Tuning a nanobody against a putative Rz1 protein

The starting design is a nanobody that sits against a proline-rich loop and neighbouring helices of its target, a putative Rz1 protein. Every structure and every change in binding described here is a computational prediction, not an observation.

Target sequence: MLKVLTMCALSVAVSSCGNRVETRLAFPPVTDLQVDPEPPYPVEALEPGEAGAEAERKWHDEILAWGRKGWRQNARVCRWAVDLGLEVPQGYCGHE

Starting nanobody: QVQLVESGGGLVQAGDSLRLSCAASGRTDSDIGEGWFRQAPGKERERVASIRSDNGYTDYADSVKGRFTISRDNAKRTLYLQMNTLKPEDTAVYYCAAGIPGHHAYWGQGTQVTVSS

Numbering is sequential along each chain, not by an antibody scheme. The nanobody's framework residues Phe37 and Trp107, with Ala105 of CDR3, cover a hydrophobic patch formed by target Val43 and Leu46. Binder Arg47 and Arg52 form salt bridges with target Glu47 and Glu62 respectively, while CDR3 reaches target Tyr41, Glu56 and Trp59. This design is the current lead until a mutant outperforms it.

The first mutant changes Asp31 to Leu, Gly33 to Gln and Gly102 to Ser. Predicted affinity falls. In CDR1, Gly33 lies close to target Pro40, Tyr41 and Val43, where a long side chain may not fit. The mutant cannot be placed reliably on the target, so this is only an inference.

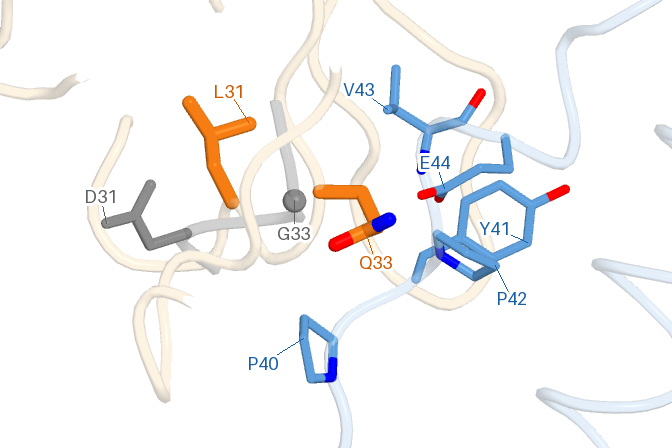
Gly33 to Gln and Asp31 to Leu overlaid on the earlier pose, with old side chains gray, new ones orange and target Pro40 through Glu44 blue. Each close-up shows one of several predicted models, with close polar atoms joined by dashes; the text follows the consensus of the predictions, so the two can differ.

With Ile32 to Leu, Ser50 to Tyr and Gly102 to Leu, predicted affinity also falls. Ser50 in CDR2 hydrogen-bonds to target Glu44, and tyrosine would probably hold its hydroxyl too far out to do the same. The new contacts are uncertain.

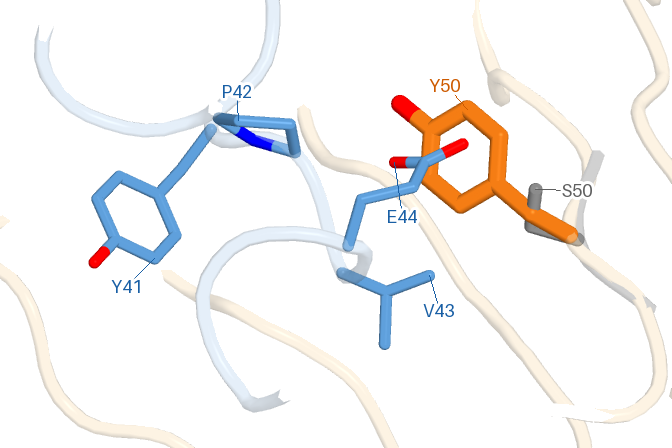
Ser50 to Tyr overlaid on the earlier pose near target Val43 and Glu44.

Combining Gly33 to Asp, Gly35 to Tyr and Ala105 to Glu makes predicted affinity fall sharply. No dependable complex emerges, but binder Gly35 and Ala105 originally face target Val43 and Leu46. A bulky ring could crowd that greasy patch, and a charge is costly to bury there.

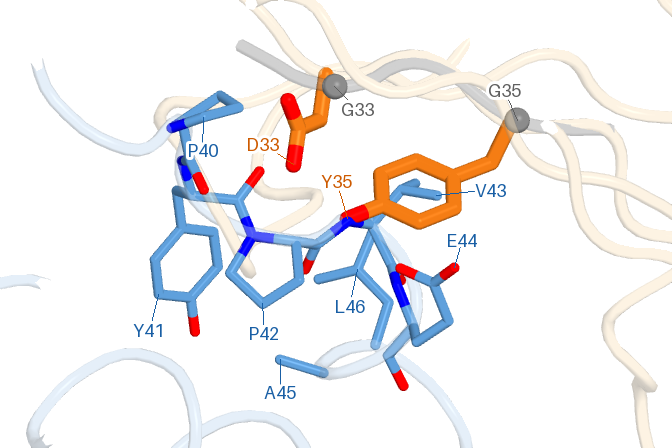
Gly33 to Asp and Gly35 to Tyr overlaid on the earlier pose along target Pro40 through Leu46.

Next come Ser50 to Leu and Pro101 to Leu, and predicted affinity falls steeply. Leucine cannot make serine's hydrogen bond to target Glu44, and losing proline may loosen CDR3 where it meets target Tyr41 and Trp59. How the mutant sits is unresolved.

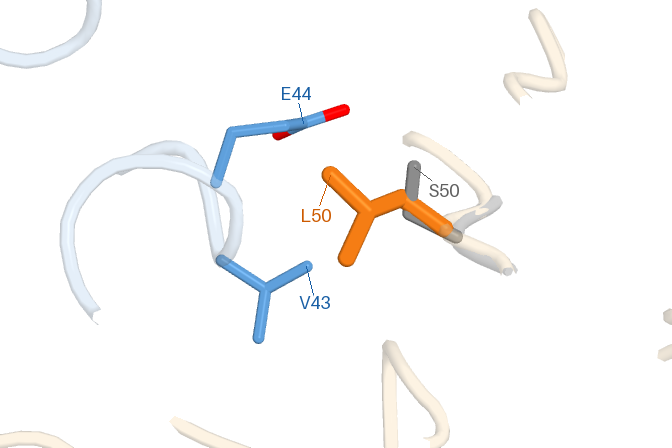
Ser50 to Leu overlaid on the earlier pose beside target Val43 and Glu44.

Gly35 to Ile, Arg52 to His and Ala105 to Tyr together bring a large fall in predicted affinity. Histidine, shorter than arginine and mostly neutral, is unlikely to keep the salt bridge to target Glu62, though there is no trustworthy structure to check.

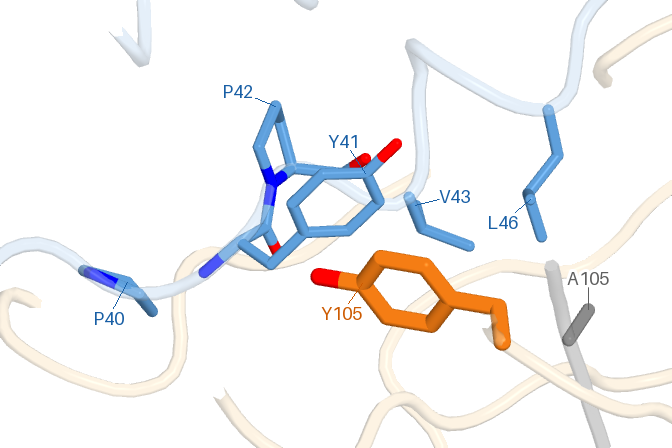
Ala105 to Tyr overlaid on the earlier pose near target Tyr41, Val43 and Leu46.

Another mutant carries Glu34 to Met, Arg52 to Val and His104 to Arg. Predicted affinity falls far below the current lead's. Its placement is uncertain, but binder Glu34 and His104 only graze the target to begin with, making the lost bridge to target Glu62 the likelier cause.

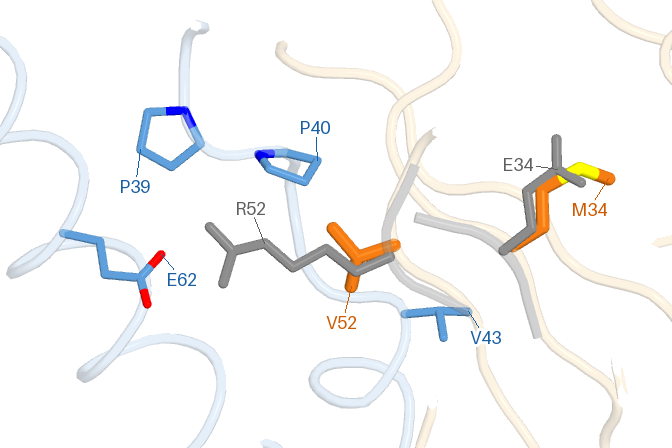
Arg52 to Val and Glu34 to Met overlaid on the earlier pose near target Pro40, Val43 and Glu62.

Pairing Ile32 to Ala with Gly33 to Thr lowers predicted affinity. Binder Ile32 has no lasting target contact, and the mutant's own contacts are unclear, so the cause remains open. Threonine's branch may fit poorly beside target Pro40 and Val43.

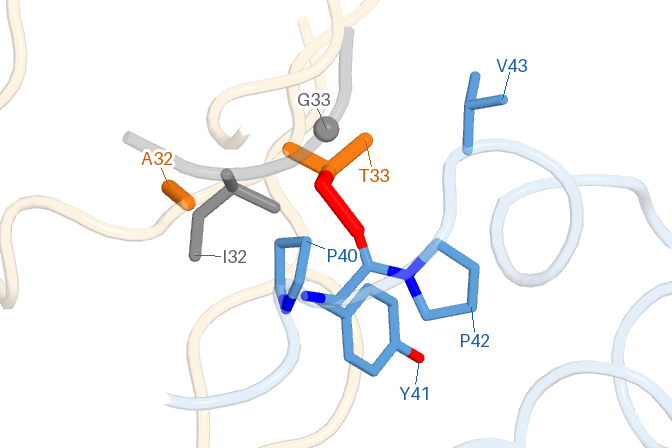
Gly33 to Thr and Ile32 to Ala beside target Pro40 through Val43.

With Ser30 to Arg, Gly33 to Ser and Ala97 to Ile, predicted affinity rises. Where glycine only brushed the target, Ser33 rests against target Pro40 and Pro42 and hydrogen-bonds to the backbone of Val43, a good use of a small hydroxyl. Ile97 in CDR3 presses on that valine, which alanine hardly reached. Arg30, like the serine before it, finds no steady partner.

Nearby, binder Asp31 meets target Pro37, and binder Ile100 gains a backbone hydrogen bond with target Tyr41. Binder Pro101 shifts from target Tyr41 to Glu38, and binder Asp54 eases off target Pro40. No edit can be credited alone, and all three pass into the current lead.

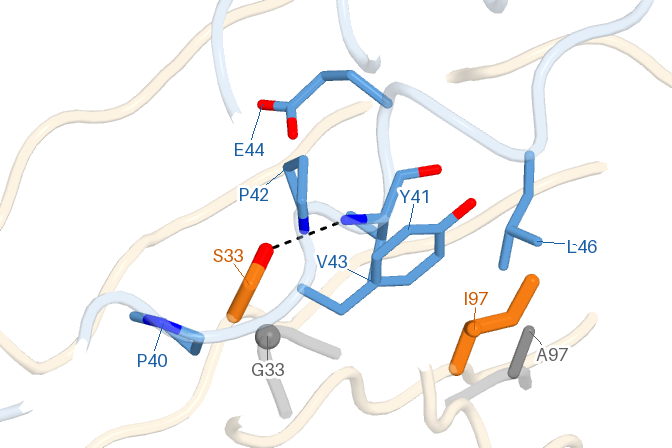
Gly33 to Ser and Ala97 to Ile with target Pro40, Pro42 and Val43.

On this background, Ser33 to Ala, Glu34 to Asp and Gly99 to Asp make predicted affinity fall sharply. The resulting geometry is unreliable, but alanine lacks serine's hydroxyl, and Asp99 may push a charge toward target Pro40, Tyr41 and Val43.

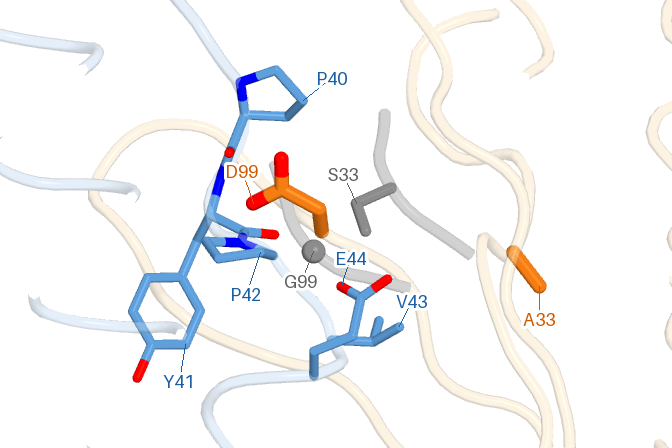
Ser33 to Ala and Gly99 to Asp overlaid on the earlier pose along target Pro40 through Glu44.

Ser50 to Arg with Asp54 to Asn gives a steep fall in predicted affinity. Arginine might seem a natural partner for target Glu44, but serine already nestles against it and hydrogen-bonds to it. Lacking a settled structure, one can only infer that size matters more than charge here.

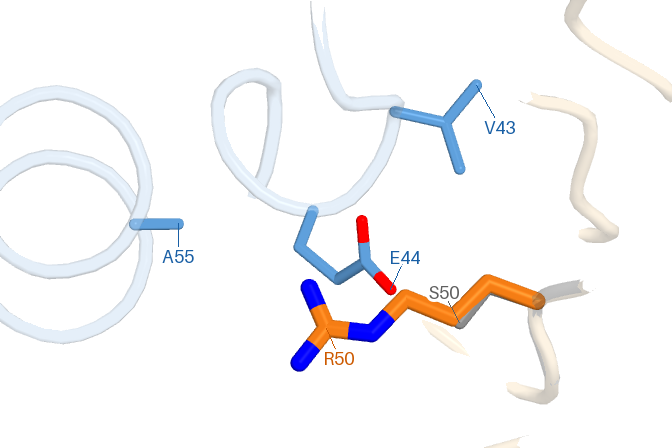
Ser50 to Arg overlaid on the earlier pose near target Val43, Glu44 and Ala55.

After Asp31 to Gln, Gly35 to Tyr and Asp59 to Asn, predicted affinity falls heavily. Binder Asp31's contact with target Pro37 may be disturbed, and tyrosine again replaces a glycine close to target Val43. The new arrangement is undetermined.

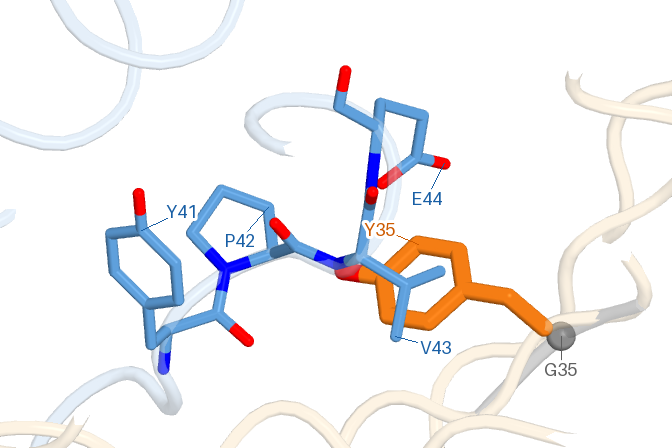
Gly35 to Tyr overlaid on the earlier pose beside target Tyr41 through Glu44.

Changing Gly35 to Leu and Ile100 to Val sends predicted affinity far down. Binder Ile100 bonds to target Tyr41 through its backbone, which valine could also do. Crowding at binder position 35 is therefore the stronger suspect, although no reliable complex confirms it.

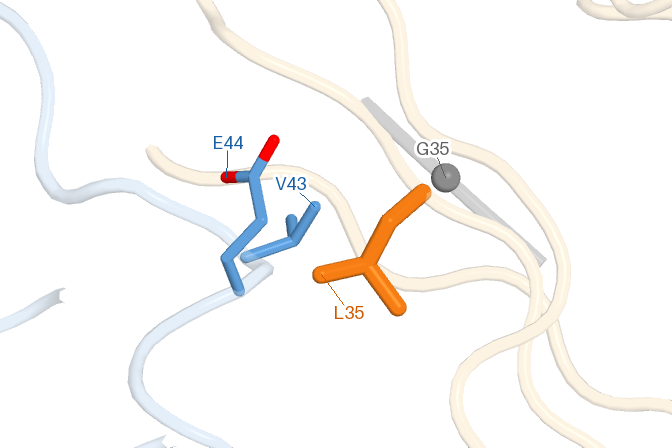
Gly35 to Leu overlaid on the earlier pose beside target Val43 and Glu44.

The next mutant combines Arg52 to Val, Pro101 to Asn and His103 to Tyr. Predicted affinity falls greatly. Its contacts cannot be assigned, but valine cannot bridge to target Glu62. Also at risk are proline's fit against target Glu38 and Pro40 and histidine's hydrogen bond to target Glu56.

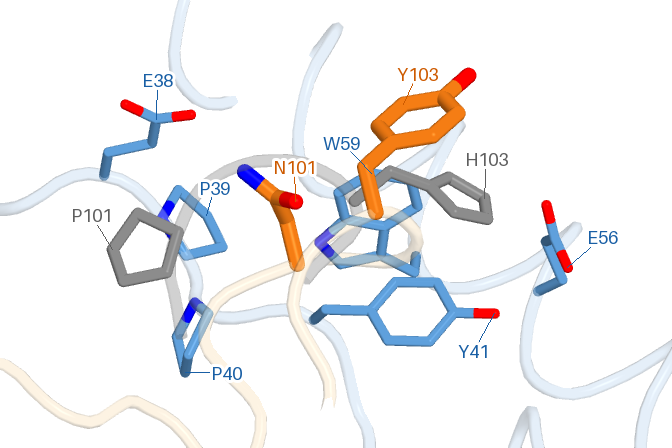
His103 to Tyr and Pro101 to Asn overlaid on the earlier pose near target Glu38, Tyr41, Glu56 and Trp59.

Ile32 to Ser with Ile100 to Leu raises predicted affinity, and both edits enter the current lead. The contacts do not explain the gain: binder residue 32 still skims target Pro40, and Leu100 keeps the backbone bond to target Tyr41.

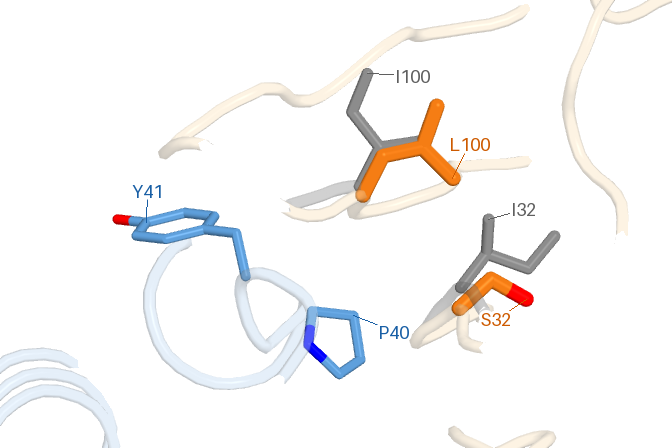
Ile100 to Leu and Ile32 to Ser beside target Pro40 and Tyr41.

With Leu100 to Tyr, His103 to Lys and His104 to Arg, predicted affinity rises. Like histidine, Lys103 lies against target Tyr41 and Trp59, but it turns the hydrogen bond with target Glu56 into a salt bridge. A hydrocarbon stem with a charged tip plausibly suits aromatic rings beside an acid, though the edit is not tested alone. Tyr100 keeps the backbone bond to target Tyr41, and Arg104 stays peripheral. All three are kept.

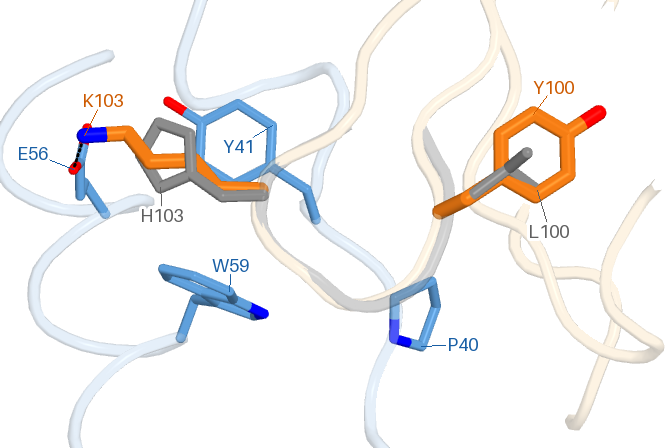
His103 to Lys and Leu100 to Tyr with target Tyr41, Glu56 and Trp59.

Returning Ser32 to Ile, alongside Asp54 to Ala and Gly102 to Glu, brings a rise in predicted affinity, and this mutant becomes the current lead. The edited sites offer little explanation: Ile32 only grazes target Pro40, Ala54 has no steady partner, and Glu102 keeps glycine's backbone hydrogen bond to target Glu38. The benefit may be indirect, since binder Arg30 now bonds to the backbone of target Val35 and leans on Pro37, while binder Asp31 gains contact with target Pro40.

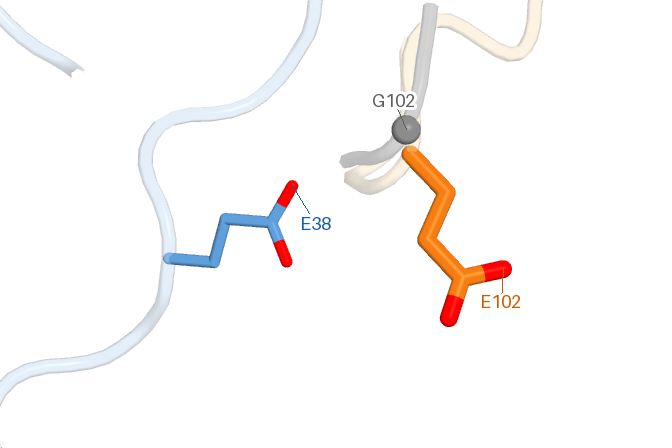
Gly102 to Glu beside target Glu38.

That mutant is the best design overall, with predicted affinity far above the start. It differs by Arg30, Ser33, Ala54, Ile97, Tyr100, Glu102, Lys103 and Arg104, and its interface is modelled with confidence.

Final nanobody: QVQLVESGGGLVQAGDSLRLSCAASGRTDRDISEGWFRQAPGKERERVASIRSANGYTDYADSVKGRFTISRDNAKRTLYLQMNTLKPEDTAVYYCIAGYPEKRAYWGQGTQVTVSS

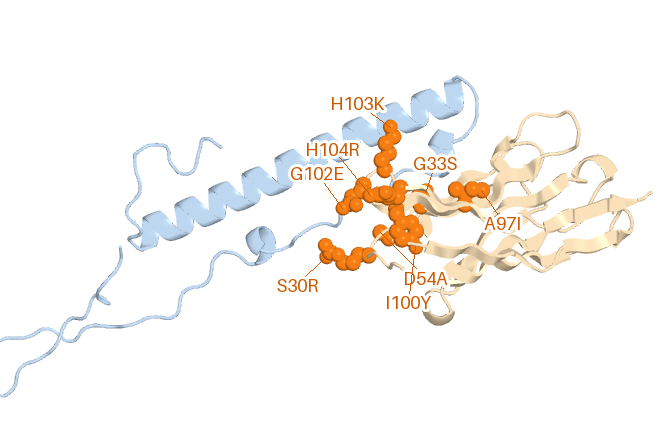
The whole final complex, with the target pale blue, the binder pale orange and side chains that differ from the start as orange spheres.

Against this target, the predictions favor a binder that covers target Val43 and Leu46 with hydrophobic side chains, here Phe37, Ile97 and Trp107. They favor positive charges facing the target's glutamates: binder Arg47 for Glu47, Arg52 for Glu62 and Lys103 for Glu56. Small hydroxyls suit binder positions 33 and 50, which bond to the target's Val43 backbone and to its Glu44. Along the target's proline-rich loop, binder Arg30, Asp31 and Pro101 supply close contact, while positions 100 and 102 bond through their backbones and accept more than one side chain.

Because the edits come in groups, the warnings are inferences. The predictions favor keeping binder Gly35, Arg52 and Pro101, and avoiding anything larger than serine at binder positions 33 and 50.